Antibody side chains at a helical site on an ABM domain-containing protein

The site on this ABM domain-containing protein poses a problem of mixed chemistry. Its helices and neighbouring strands present aromatic and aliphatic side chains alongside glutamines, arginines and a glutamate. A binder must cover the nonpolar surface while offering partners to the polar groups it screens from water.

Target sequence: MSASQVIRIRARNGQSERLGLRLQQLVEPGLEAPGCLEYQVRRDALEPDLWLVCSQWREAQQMFDYLAGGIQQVFAEVLWRSLAASLEVQDDAG

Starting antibody Fv: VH: EVQLVQSGAEVKKPGESLKISCKGSGYTFTESFIGWVRQMPGKGLEWMGIIDPLYSTTRYSPSFQGQVTISADKSITTAYLQWSSLKASDTAMYYCARNSGQATEGLAYWGQGTLVTVSS VL: DIVMTQTPLSSPVTLGQPASISCRSSQSLANPFGFSDLSWLQQRPGQPPRLLIYKASNRYSGVPDRFSGSGAGTDFTLKISRVEAEDVGVYYCMQVLEKEQTFGGGTKVEIK

In silico complex, binder last:
């Protein structure tokens, strides 16, 4: 089964540009991950502090394998360095 | 190769100050946090605190808040642990560890330890 | 702070027999992705700690497959399927969910 995911990451006050720069670094490794069909990072058009990490995967297991790997360091980093105030995961399997 | 090399063993008297070091190499120093861990003779591991060397921000365990100072100098890729006035109860092994948070390599890299002995 | 409780405190084991170590946290260690941010460390006599398991169940590079981790949320287990002489030491669980990290009290594994 294919899988999609949107990760919603809200920057702390004054940190949106720094957060965005860090998140953009996910795109190249994400596109190279096994099973990844699409991977993009974009800023919400209406909420300038909201960033979206959007990905599509051939198989849900490939997405879970990717998420269990080194990407966890990046999500911990943005929270622990106070770049992000919150992180919310939204899955869309179809 | 990622390495954390700590300064050598110290023998001190109560009331003396001390600053021990942890030098990181083989990675970009500001990409990871450095944690400090105490191990008293014959006892378990105790988390002391953590520093983000990029912003020089720290977080201490409640047991160590106000007891030690953690700092870093990113220009020489070195983190520090220091006491203004040592006590005999500070006798312990002190480890630094590279801390990548929730990452797959979190706490994979440890210094060799610095033995601090405080006796009259 | 999240309190980590390990049992047993000591685990004497006959060579070649299994060992099992429990770790319980005072709060769920699940992160927003549902992974449990629990690590297992080994400390051999006279050595620094060594990472064995991360994210509750993933073996770190170079760790023998006789070590396995399981559990989620608040209850975690480290198993050694067949204890070898080199496995003697103290084992710690550690939560890495929060910046204010905490260790369990340790479990000493020794050959009887």

Numbering is sequential along each chain. Binder residues are labelled VH or VL, and all others belong to the target. Every structure and binding effect here comes from computed models of the complex, not from measurement.

At the outset, VH Phe33, Asp52, Leu54 and Tyr55 gather around target Arg81, while VH Phe33, VH Asn99 and VL Lys99 meet target Trp80. VL Phe33 and Phe35 cover a largely nonpolar patch that includes target Leu67, and VL Asn31 and Lys55 hydrogen-bond to target Gln72. Each variant is built from, and compared with, the best design so far, called the parent sequence.

1. VH T104V is predicted to be harmless, with no real gain. Threonine and valine have nearly the same shape, and both only graze target Gly69. Exchanging a hydroxyl for a methyl apparently matters little at so marginal a contact, and the edit is not kept.

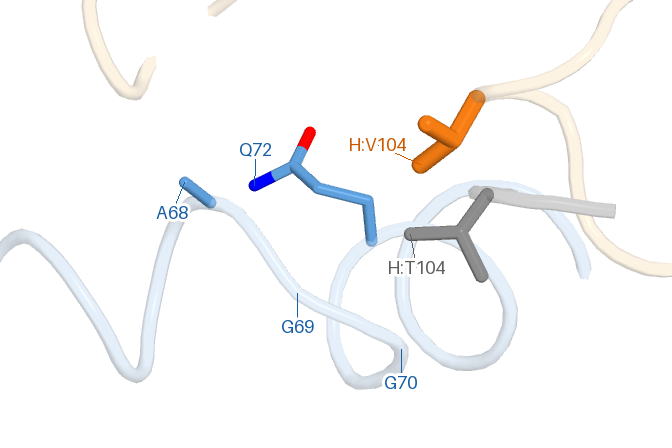
VH T104V near target Gly69 and Gln72, with the old side chain in gray, the new one in orange and target residues in blue. Throughout, dashed lines are the polar contacts of just the one model drawn; a bond that most other predictions lack is treated as absent in the text.

2. VH G101N/VL F35D ranks far lower than the parent sequence. VH Gly101 lies just within reach of target Ala76 and Trp80, while VL Phe35 rests against target Leu67, Ala68 and Gln72. The variant cannot be placed reliably on the target. A carboxylate is a poor substitute for a ring on nonpolar surface, and asparagine may not fit where glycine does, so either edit could be responsible.

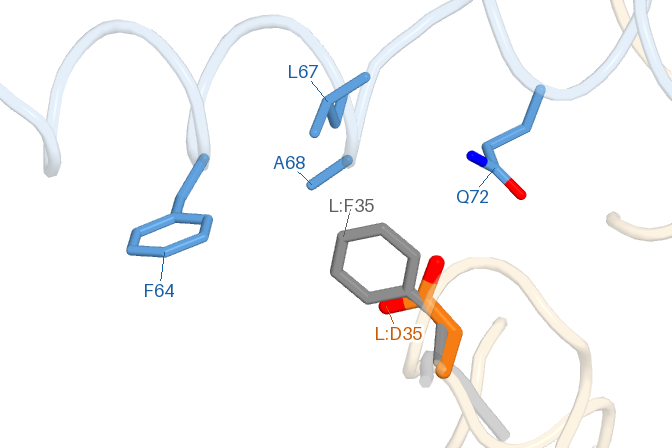
VL F35D, overlaid on the parent pose, with target Phe64, Leu67, Ala68 and Gln72.

3. VH D52E/N99W is predicted to diminish binding sharply. In the parent sequence, VH Asp52 forms a salt bridge with target Arg81, and VH Asn99 touches target Trp80. The variant's binding geometry is uncertain. Glutamate keeps the charge but may carry it too far, and tryptophan may crowd its neighbours; the two effects cannot be separated here.

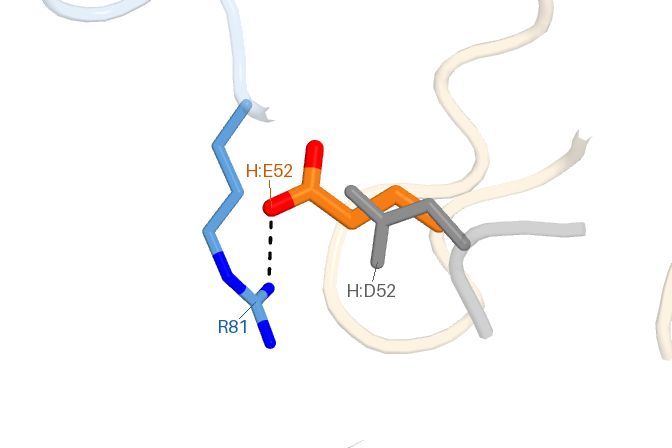
VH D52E beside target Arg81.

4. VL L97V is predicted to be very harmful. The leucine makes only glancing contact with target Trp80, yet the valine variant yields no dependable model of the complex. The direct contacts do not explain so large a loss. Possibly the shorter, beta-branched side chain disturbs the shape of its loop.

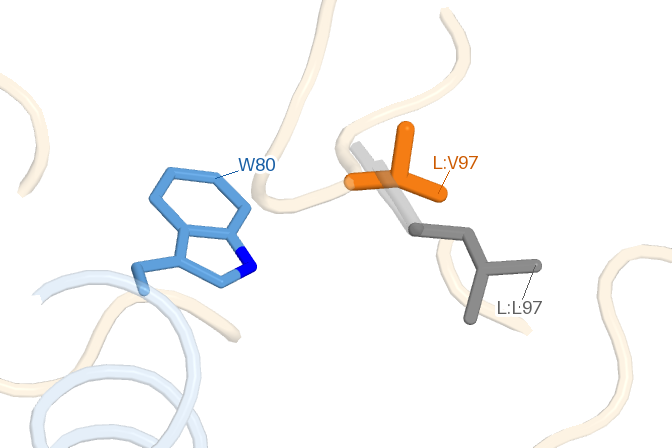
VL L97V, overlaid on the parent pose, near target Trp80.

5. VH N99R ranks lower. Asparagine sits against target Trp80, whereas the arginine variant has no well-defined placement. Both this variant and the earlier one carrying tryptophan enlarge the residue, which suggests limited room, although the added charge may also count. The starting design remains the parent sequence.

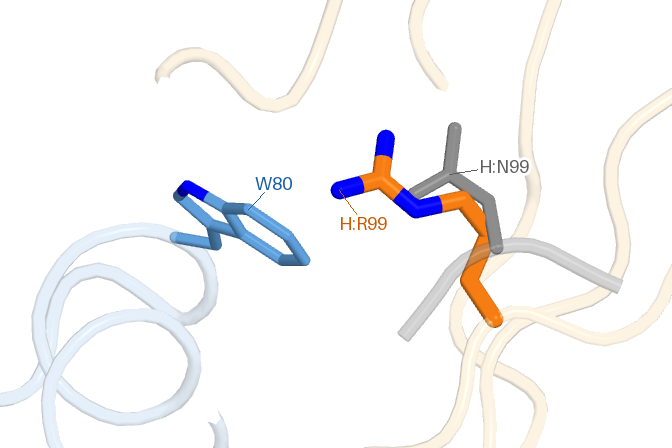
VH N99R beside target Trp80.

6. VL K99P is predicted to boost binding and enters the parent sequence. Lysine lies against target Trp80 and hydrogen-bonds to its backbone; proline keeps the packing but gives up the bond. Meanwhile VH Ile50 comes against Trp80, and VH Arg59 gains hydrogen bonds to the Trp80 backbone and target Ser82. The compact ring may let these VH residues approach, so a bond lost at one position can be repaid at another.

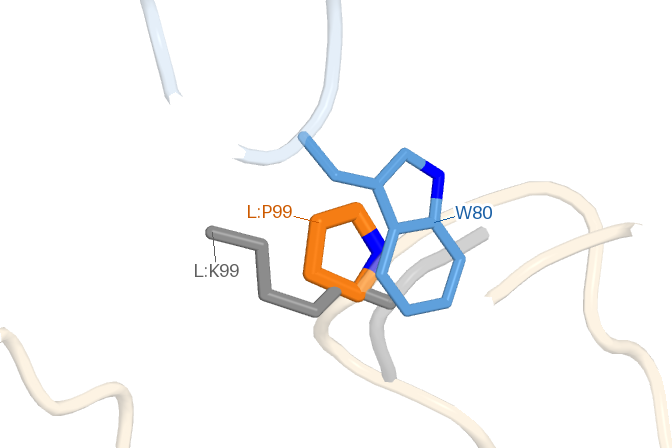
VL K99P beside target Trp80.

7. With VH Y55H, predicted binding diminishes, so the tyrosine stays. In the current parent sequence its ring contacts target Arg18, Arg81 and Leu83, while histidine only brushes Arg81. A broad aromatic face suits the flat guanidinium group and aliphatic stem of arginine, and the smaller imidazole probably cannot span the same surface.

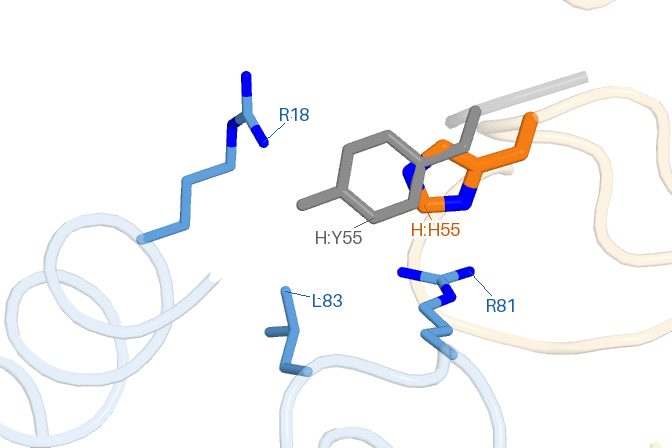
VH Y55H with target Arg18, Arg81 and Leu83.

8. VH S100T/VL P32H is predicted to be harmful and is set aside. The partners do not change: VH residue 100 still meets target Gln73, and VL residue 32 still meets target Leu87. The contacts therefore leave the loss unexplained. A polar imidazole beside leucine is one candidate cause, and threonine's extra methyl is another.

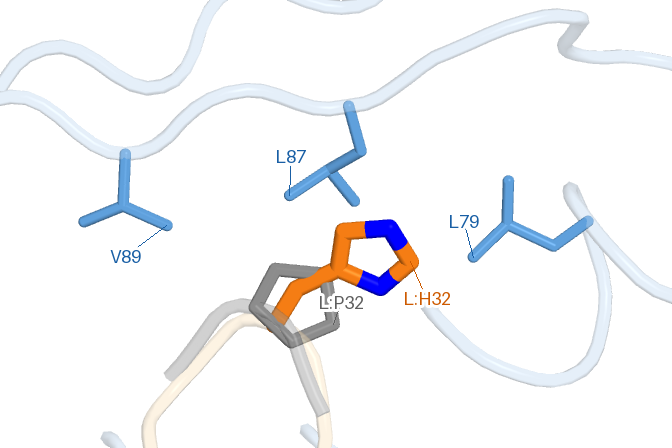
VL P32H with target Leu79, Leu87 and Val89.

9. VH Q102N ranks about level with the parent sequence, which keeps its glutamine. The longer amide skims target Gln72 and Ala76, and the shorter one settles against target Gln73. A closer contact in a model need not bring a net benefit.

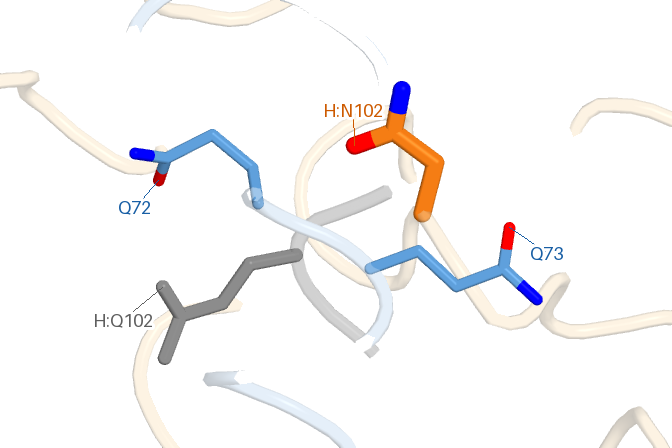
VH Q102N near target Gln72 and Gln73, with the parent overlaid on the variant's pose.

10. VH R59H is predicted to be neutral and is not carried forward. Arginine hydrogen-bonds to target Ser82 and the backbone of target Trp80, while histidine retains only the backbone bond. This suggests that the Ser82 bond is dispensable and that either donor serves.

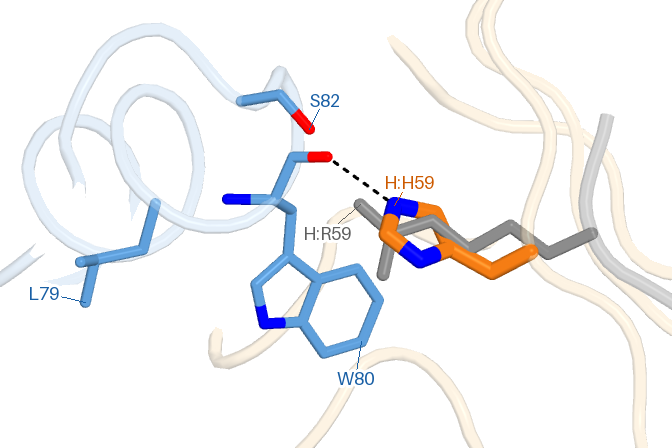
VH R59H with target Leu79, Trp80 and Ser82.

11. VH A103P is predicted to be helpful and joins VL K99P in the parent sequence. Alanine has no consistent contact with the target, but proline reaches Trp80. Its ring offers more nonpolar surface to the indole and may also steady the loop.

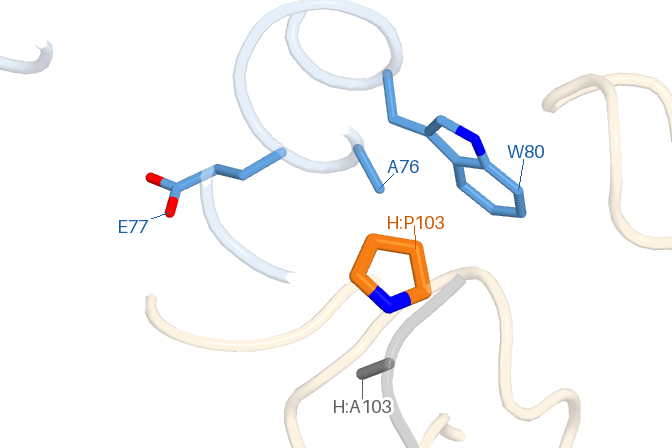
VH A103P near target Ala76, Glu77 and Trp80, with the parent overlaid on the variant's pose.

12. VL N31Y ranks far lower and is dropped. Asparagine hydrogen-bonds to target Gln72, and with tyrosine no trustworthy arrangement of the complex emerges. Tyrosine can form hydrogen bonds too, but its hydroxyl lies much farther from the backbone, so it probably misses that partner while its ring crowds the site.

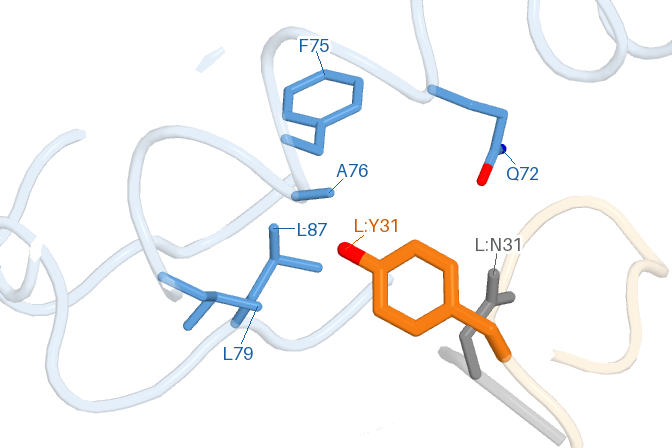
VL N31Y, overlaid on the parent pose, with target Gln72, Phe75, Ala76, Leu79 and Leu87.

13. VH T57D/VL P32I ranks higher, and both edits pass into the parent sequence. VH residue 57 makes no lasting target contact in either form. VL Pro32 touches target Leu87, and isoleucine extends this to target Phe75. Nearby, VL Phe33 trades target Leu87 for Ile71 and VL Phe35 regains target Leu67, while VH Tyr55 loses target Leu83. Fuller coverage of the nonpolar patch is a plausible explanation, but neither edit is tested alone.

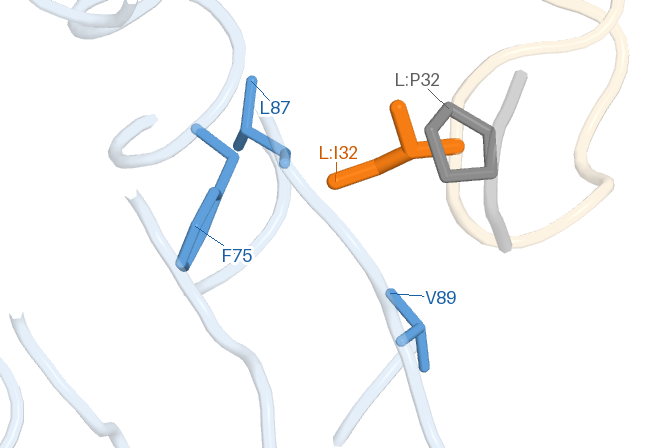
VL P32I with target Phe75, Leu87 and Val89.

14. VH P103D is predicted to diminish binding greatly and is not adopted. In the present parent sequence the proline no longer holds a steady target contact, and the aspartate variant cannot be positioned with confidence. A lost contact is therefore an unlikely cause. More probably, a carboxylate is unwelcome near the indole of target Trp80 and the like charge of target Glu77.

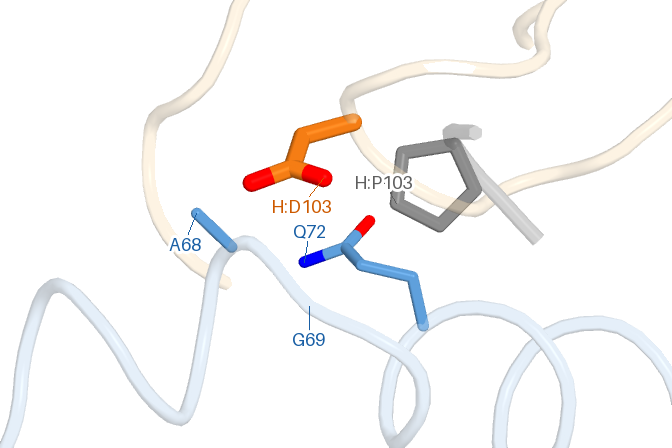
VH P103D with target Ala68, Gly69 and Gln72.

15. VH P103L is predicted to boost binding greatly and is kept. Where proline has no stable partner, leucine lies against target Ala76, Glu77 and Trp80, and its backbone hydrogen-bonds to target Gln73. VH Thr104 also comes against Trp80. Taken together, alanine, proline, aspartate and leucine suggest that this position rewards nonpolar reach more than rigidity. Replacing proline also restores a backbone NH, which may permit the new bond.

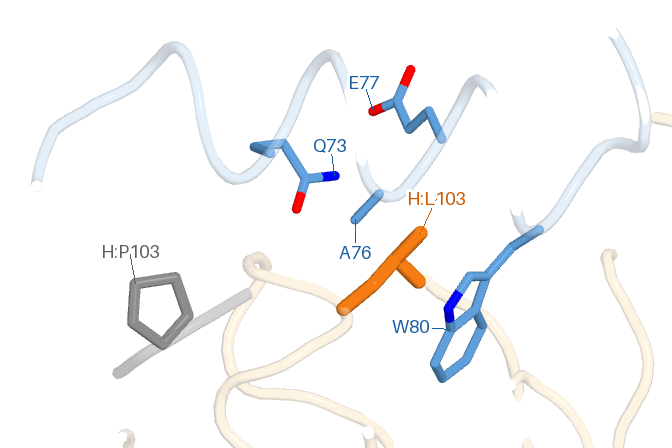
VH P103L near target Gln73, Ala76, Glu77 and Trp80, with the parent overlaid on the variant's pose.

Variant 15 is the best of the series and ranks far higher than the start. It carries VH T57D/A103L and VL P32I/K99P.

Final sequence: VH: EVQLVQSGAEVKKPGESLKISCKGSGYTFTESFIGWVRQMPGKGLEWMGIIDPLYSDTRYSPSFQGQVTISADKSITTAYLQWSSLKASDTAMYYCARNSGQLTEGLAYWGQGTLVTVSS VL: DIVMTQTPLSSPVTLGQPASISCRSSQSLANIFGFSDLSWLQQRPGQPPRLLIYKASNRYSGVPDRFSGSGAGTDFTLKISRVEAEDVGVYYCMQVLEPEQTFGGGTKVEIK

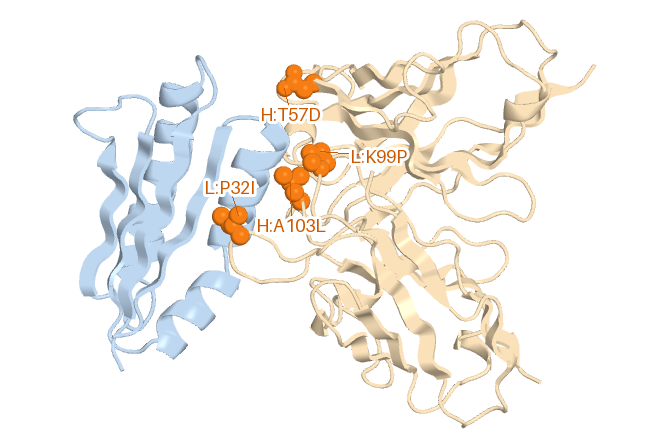
The whole final complex, with the target in pale blue, the binder in pale orange and side chains that differ from the start as orange spheres.

The predictions favor a binder that surrounds target Trp80 with nonpolar side chains: leucine at VH 103 and a compact proline at VL 99, supported by VH Phe33 and Ile50. They also favor hydrophobic cover over target Leu67, Phe75, Leu87 and Val89, supplied by VL Ile32, Phe33 and Phe35, although that evidence rests on contacts and paired edits.

The polar groups appear to need partners of suitable length. Target Arg81 takes a short carboxylate at VH 52 and a broad aromatic ring at VH 55. Target Gln72 takes a small amide at VL 31 together with VL Lys55, and the Trp80 backbone accepts a bond from either arginine or histidine at VH 59.

Conservative edits at VH 102 and 104 are tolerated where tested. The predictions argue against negative charge at VH 103 and possibly VL 35, bulky residues at VH 99 or VL 31, a smaller ring at VH 55, and shortening VL Leu97 to valine, however slight its contact with the target appears.